The starting design was a 73-residue minibinder that lay with its second and third helices against a helical face of its target, a LemA family protein from Cytophagales. All structures and changes in binding described here were computed, and none was checked by experiment.

Target sequence: MKRFQSVCWICLIGALGAGSGCVQQKANEKSASFSLTDSLTEVYLNLQDSILTSWNLMINDDNKKIKAMHNLVHELQVTGQFDAEKLKTLDHRIDQLKRIRYTPKSIVNADVVDEYDFASNSLVTELVVLAESHSAYAYNTTMQGLVEEIRMAEQRIENYRATYDAVVNQYNKFILVNKEHMKEIDNSSSVEKKPVFEMVSE

Starting binder: ASEGEIAAVLADFEPALAELIRQYGGSPKLFPLAQRLITRRAARLDLSPREASDLKERMEKIGVRLRREHRRQ

Here is the predicted structure of the unmutated complex.
């Protein structure tokens, strides 16, 4: 992820917008506005790219967690110690996680995120209990490694969400500060604030 | 498990979960603790795999509701 420490440029934008006057000043303001628009457009596109990148990194990590959960069910199945129907049900529930997973738009509703987090943690809790209660767990390094992989992925969730929120907050500030220029930068009717995971911080 | 036994477990579960939510608030550390509570309470009943899955889903929906109510405070 690239850092957009160009946030300092927002202060310069205000200064450029102050003038009006004679013909030469109008020509200079138009030339400065054109150059400003190009600079603002670059920042805007970089913020959008950073939002997409931070989202994809978070989701890819979650997909790796889900894959580790499937691999753990498979490992439990091949060892034969637990009820096959119980393990089949767990595998089906893991398959359903992606269907109920939040999207960049749906996180505006915190219930959607909570529903996913409850469902995901239910599966993790149940799988880890099964794996750690397995009679050979102490000697099965594959199970131990999968349990550790899943636990580490759960520890990373908060940091991924915070990184995403930081970039989205920069974007939301950018479109607010540059409101008067947004038609020139993006003439789309879809230029609106984007939701974050911690919209009402407690 | 009878409906009365299920209702009794849910009646005991809800205040216990509300206390975890009060203690941990918006922290994502809540979810592993809540799921441990769900598992322990469901284990009090002799349930088929489908009945257990259904009960745990009901408990999770209660958790979403209690979290929503907590956020509004």
């Amino acid at each position: 992820m690239k850092r957009f420490q160009s946030v300092c440029w927002i202060c310069l934008i205000g200064a450029l917008g102050a003038g009006s006057g004679c013909v030469q000043q109008k020509a200079n303001e138009k030339s400065a506005s054109f150059s400003l628009t190009d600079s603002l457009t670059e920042v805007y596109l970089n913020l959008q790219d950073s939002i997409l990148t931070s989202w994809n990194l978070m989701i890819n990590d979650d997909n790796k967690k889900i894959k580790a959960m499937h691999n753990l069910v498979h490992e439990l199945q091949v060892t034969g110690q637990f009820d096959a129907e119980k393990l089949k049900t767990l595998d089906h529930r893991i398959d359903q996680l992606k269907r109920i997973r939040y999207t960049p738009k749906s996180i505006v509703n915190a219930d959607v995120v909570d529903e996913y987090d409850f469902a995901s943690n239910s599966l993790v809790t149940e799988l880890v209990v099964l794996a750690e209660s397995h009679s050979a767990y102490a000697y099965n390094t594959t199970m131990q490694g999968l349990v550790e992989e899943i636990r580490m992925a759960e520890q990373r969730i908060e940091n991924y969400r915070a990184t995403y929120d930081a970039v989205v907050n920069q974007y939301n500030k950018f479109i607010l500060v540059n409101k008067e220029h947004m038609k020139e930068i993006d003439n789309s009717s879809s230029v609106e604030k984007k939701p974050v995971f911690e919209m009402v911080s407690e | 498990a009878s409906e009365g036994e299920i209702a009794a477990v849910l009646a005991d579960f809800e205040p216990a979960l509300a206390e975890l939510i009060r203690q941990y608030g918006g922290s994502p550390k809540l979810f592993p603790l809540a799921q441990r509570l769900i598992t322990r309470r469901a284990a009090r009943l002799d349930l088929s795999p489908r009945e257990a899955s259904d009960l745990k889903e009901r408990m999770e929906k209660i958790g979403v509701r209690l979290r929503r109510e907590h956020r509004r405070q």

From helix 2, the binder's P28 rested against target E158, while F31 and Q35 sat around target F118 and N121. From helix 3, E60 and V64 also pressed on F118, and R67, R68 and R71 formed salt bridges in the acidic patch of target D111 and D114. Each mutant was made from the incumbent, the best design so far, and compared with it.

The first mutant was Q35K, at a glutamine that hydrogen-bonded to the backbone of target F118 and packed against N121, S122 and T125. Q35K was predicted to weaken binding greatly. No reliable pose emerged, perhaps because a charged amine was a poor substitute for a neutral amide in this close-packed spot.

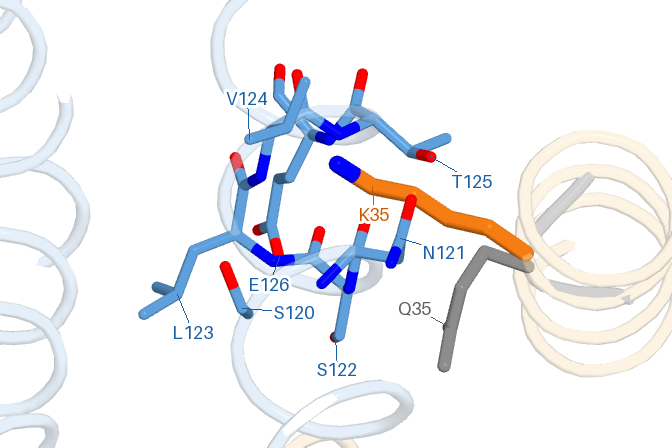
Q35K near target N121, S122 and T125, with the old side chain gray, the new one orange and target residues blue. In every panel, a dashed line is a polar contact in that particular model; the description keeps to bonds found in a majority of the models.

F31L replaced the ring that lay against target D117, F118 and N121. Under this change, predicted affinity went down sharply, and the binder could not be placed with confidence. Leucine is also hydrophobic, so the ring's size and flat shape probably mattered.

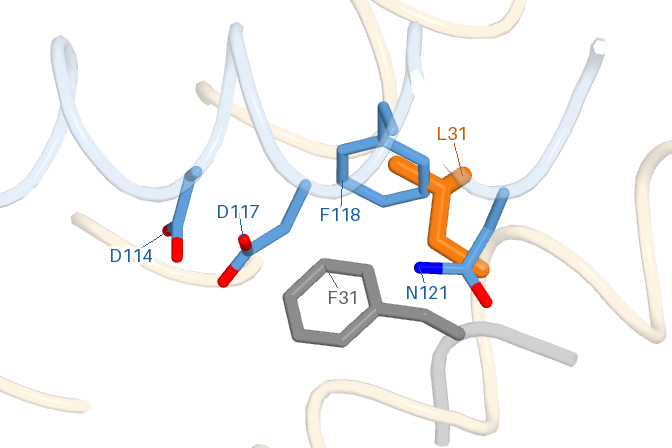
F31L beside target D117, F118 and N121.

In helix 3, R68Y changed an arginine that formed a salt bridge with target D111. With tyrosine in the binder, computed affinity fell steeply. The pose became uncertain, plausibly because a neutral ring could not replace the charge pairing.

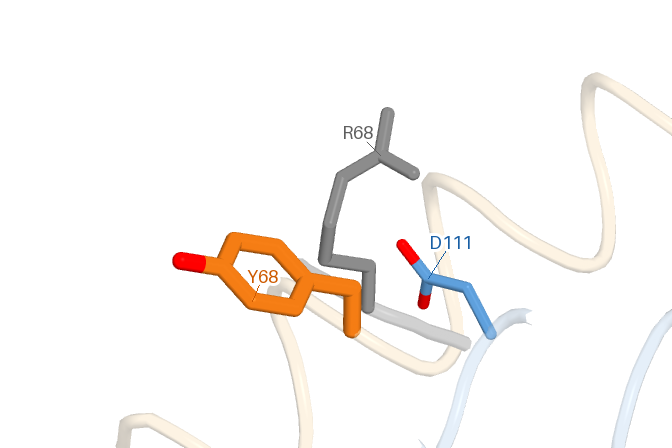
R68Y beside target D111.

K56F altered a helix 3 lysine that only grazed target E126. The change was predicted to improve binding, and the mutant became the incumbent. F56 packed against target T125 and E126 and made a backbone hydrogen bond with S122, so the ring probably covered surface that lysine had left unused.

The pose also shifted. Binder P28 reached target I157 and binder K29 formed a salt bridge with target E158, while Q35 lost its packing on target S122, and V64 its packing on target D111 and D114. The gain may have owed something to this reseating.

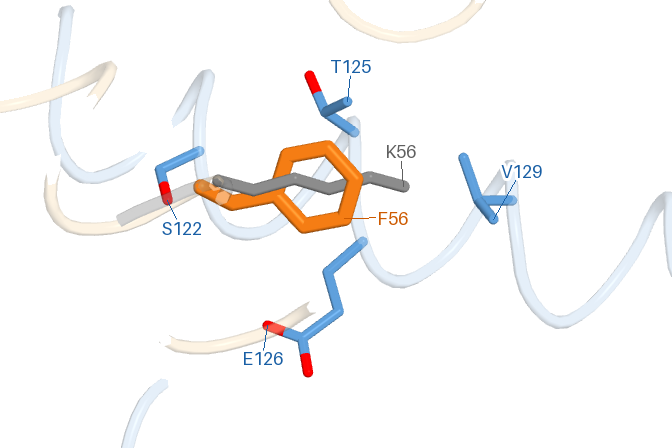
K56F among target S122, T125, E126 and V129.

G63T added a side chain where a helix 3 glycine just brushed target F118. Under G63T, expected affinity dropped a long way, with no dependable pose. The glycine may have been leaving room for the target's ring.

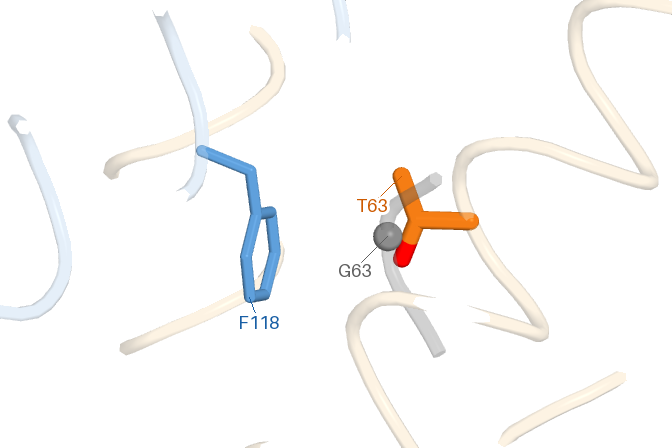
G63T beside target F118.

T39K lengthened a helix 2 residue that had only faint contact with target T125 and V129. With lysine there, predicted affinity fell heavily. The binder had no clear placement, and the old contacts were too slight to explain why, though a long, charged chain may have fitted poorly near V129.

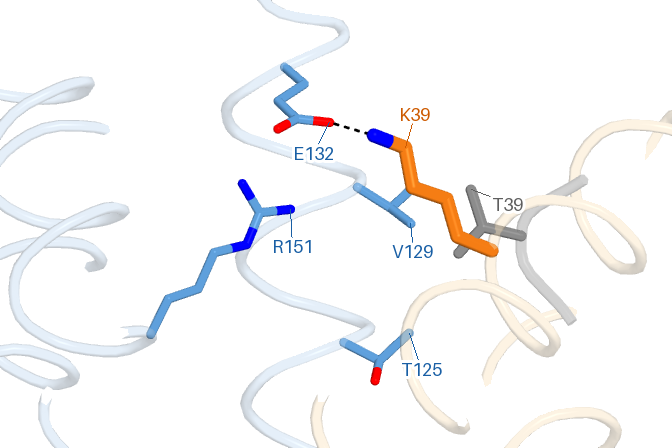
T39K near target T125, V129, E132 and R151.

S53A removed the helix 3 hydroxyl that hydrogen-bonded to target K86 and E126. It was predicted to weaken binding severely. A53 made no lasting contact, and salt bridges from binder E57 to target R93 and from binder R68 to target E115 were also lost. The hydroxyl seemed to help hold the whole helix in position.

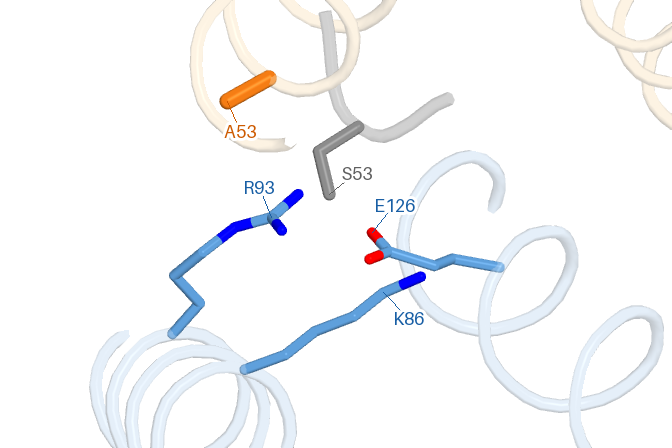
S53A near target K86, R93 and E126.

G63M returned to the glycine at the edge of target F118. Under this change, computed affinity went down sharply, and no convincing pose was found. Branched threonine and flexible methionine had fared alike, suggesting that the position had little room for a side chain.

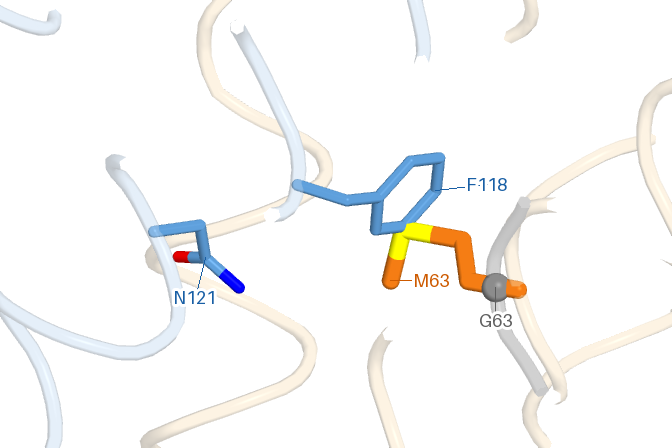
G63M beside target F118 and N121.

E60I replaced a glutamate that packed against target F118 and A119. With isoleucine in the binder, predicted affinity fell. I60 kept those contacts and added target E115, but the pose moved. Binder Q35 gained a hydrogen bond to target S122 and binder P49 touched target E85, while P28 left target I157 and K29 lost its salt bridge to target E158. The new contacts apparently did not make up for the old.

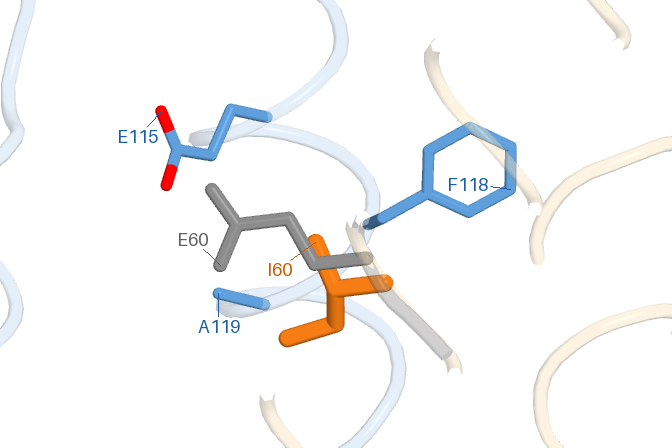
E60I beside target E115, F118 and A119.

R68N changed an arginine that by now bridged both D111 and E115 on the target. It was predicted to weaken binding greatly and gave no trustworthy pose. Neither tyrosine nor asparagine had stood in for arginine, which pointed to a need for positive charge with long reach.

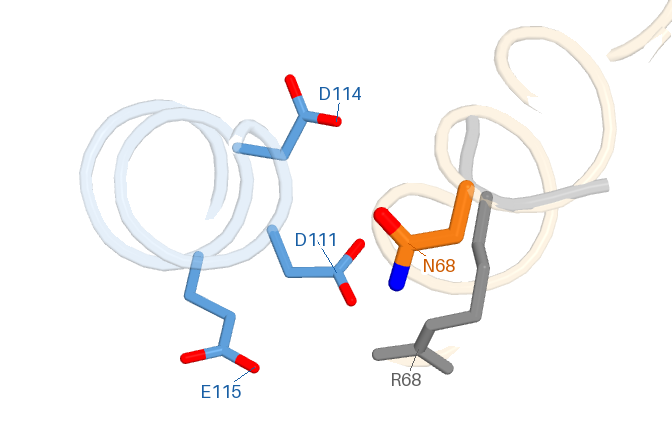
R68N near target D111, D114 and E115.

V64I enlarged a valine that sat against target E115 and F118. Under V64I, predicted affinity went up, and the new incumbent was K56F+V64I. I64 had the same partners, while binder P28 gained contact with target R161 and binder E60 with target S122. The extra carbon probably filled the space more snugly without altering its chemistry.

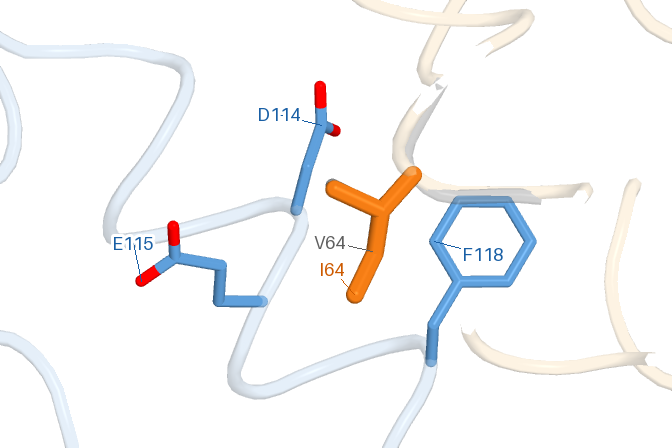
V64I beside target D114, E115 and F118.

E60V shortened the glutamate that now lay against target F118, A119 and S122. With valine in its place, computed affinity fell steeply, and the pose was left unresolved. Both isoleucine and valine are nonpolar and branch near the backbone, so this site may have preferred glutamate's slender shape, its polar tip, or both.

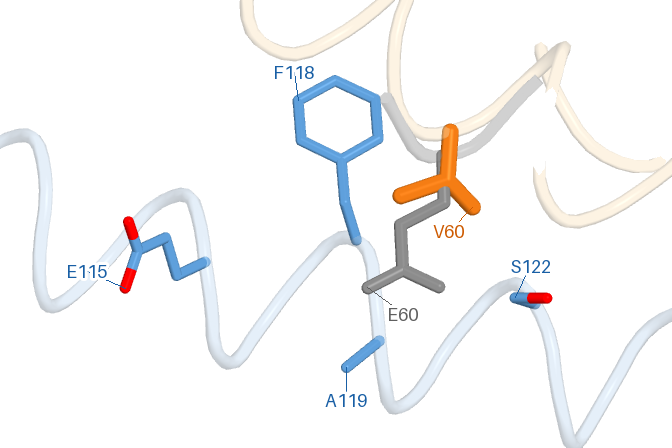
E60V near target E115, F118, A119 and S122.

R71M replaced an arginine that packed on target A110 and D111 and formed salt bridges with D111 and D114. The change was predicted to weaken binding markedly, and no reliable pose remained. Methionine kept much of the length, implying that the charged tip was what counted.

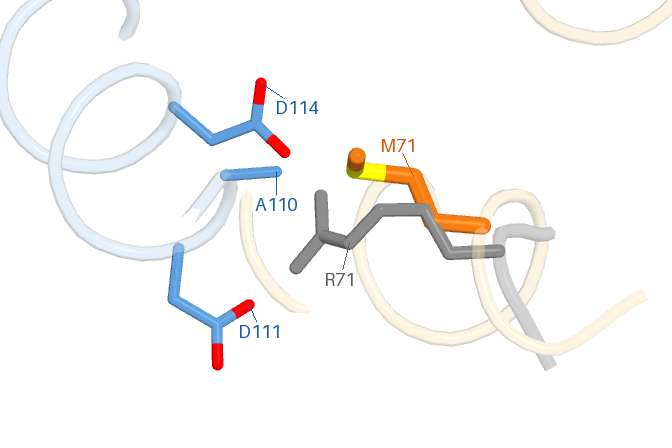
R71M near target A110, D111 and D114.

R71F put a ring in place of the same arginine, facing target A110 and the two aspartates. Under R71F, expected affinity also went down sharply, with no secure placement. Hydrophobic packing, whether flexible or aromatic, seemed unable to replace the salt bridges.

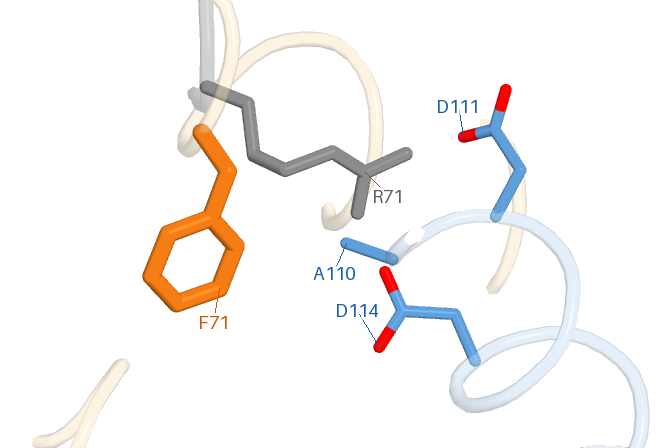
R71F near target A110, D111 and D114.

S53L changed the serine that now hydrogen-bonded to target K86, R93 and E126. With leucine in the binder, predicted affinity fell heavily. L53 found no stable partner, and the pose shifted. Binder Q35 and I64 picked up target S122 and D111, respectively, but binder P28 and K29 lost target R161 and E158. Small alanine and large leucine both lacked the hydroxyl, making lost hydrogen bonds the likely common cause.

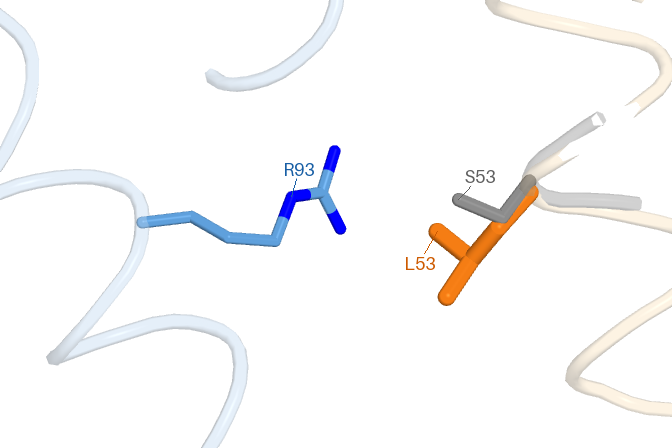
S53L beside target R93.

R50E reversed the charge of a helix 3 residue that had no consistent contact with the target. It was predicted to improve binding and was kept. E50 packed against target K86 and formed a salt bridge with it, probably turning an unhelpful pairing of like charges into an attraction.

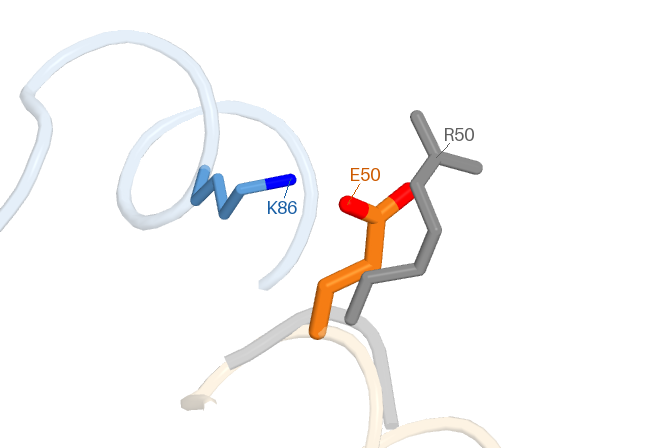
R50E beside target K86.

The best design overall was R50E+K56F+V64I. Its predicted binding was far better than that of the starting design, and its interface was modelled with confidence.

Final binder: ASEGEIAAVLADFEPALAELIRQYGGSPKLFPLAQRLITRRAARLDLSPEEASDLFERMEKIGIRLRREHRRQ

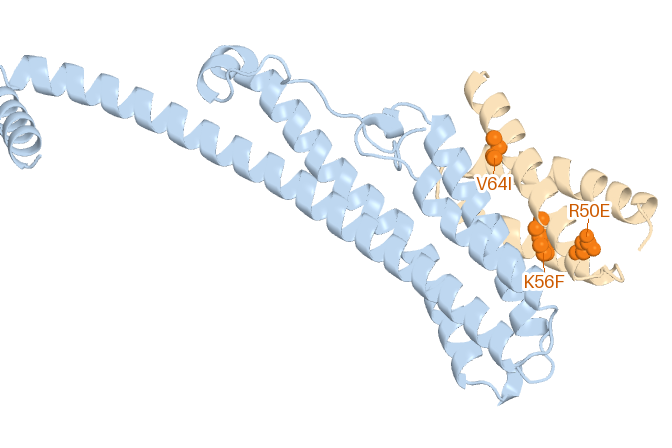
The whole final complex, with the target pale blue, the binder pale orange and the side chains changed by R50E+K56F+V64I as orange spheres.

For this target, the predictions favored close packing in the middle of the interface and matched charges at either end. Around target F118, the binder did best with an aromatic F31, a snug I64, the original E60 and no side chain at G63. Nearby, they favored a neutral, polar Q35 and the ring of F56 over target T125 and E126.

The acidic patch of target D111, D114 and E115 called for long, positive side chains, supplied by binder R67, R68 and R71, although R67 was never varied. At the other end, target K86 and R93 were met by binder E50 and E57, with the hydroxyl of S53 bonding to target R93 and E126. Binder P28 and K29, also untested, added contacts around target E158.

The predictions argued against neutralizing binder R68 or R71, removing the S53 hydroxyl, shrinking F31, placing lysine at 35 or 39, or putting branched hydrophobic residues at 60. Sparse contact alone did not mark a position as free to change: binder positions 50 and 56 gained from a side chain suited to their neighbors, whereas 39 and 63 did best left alone.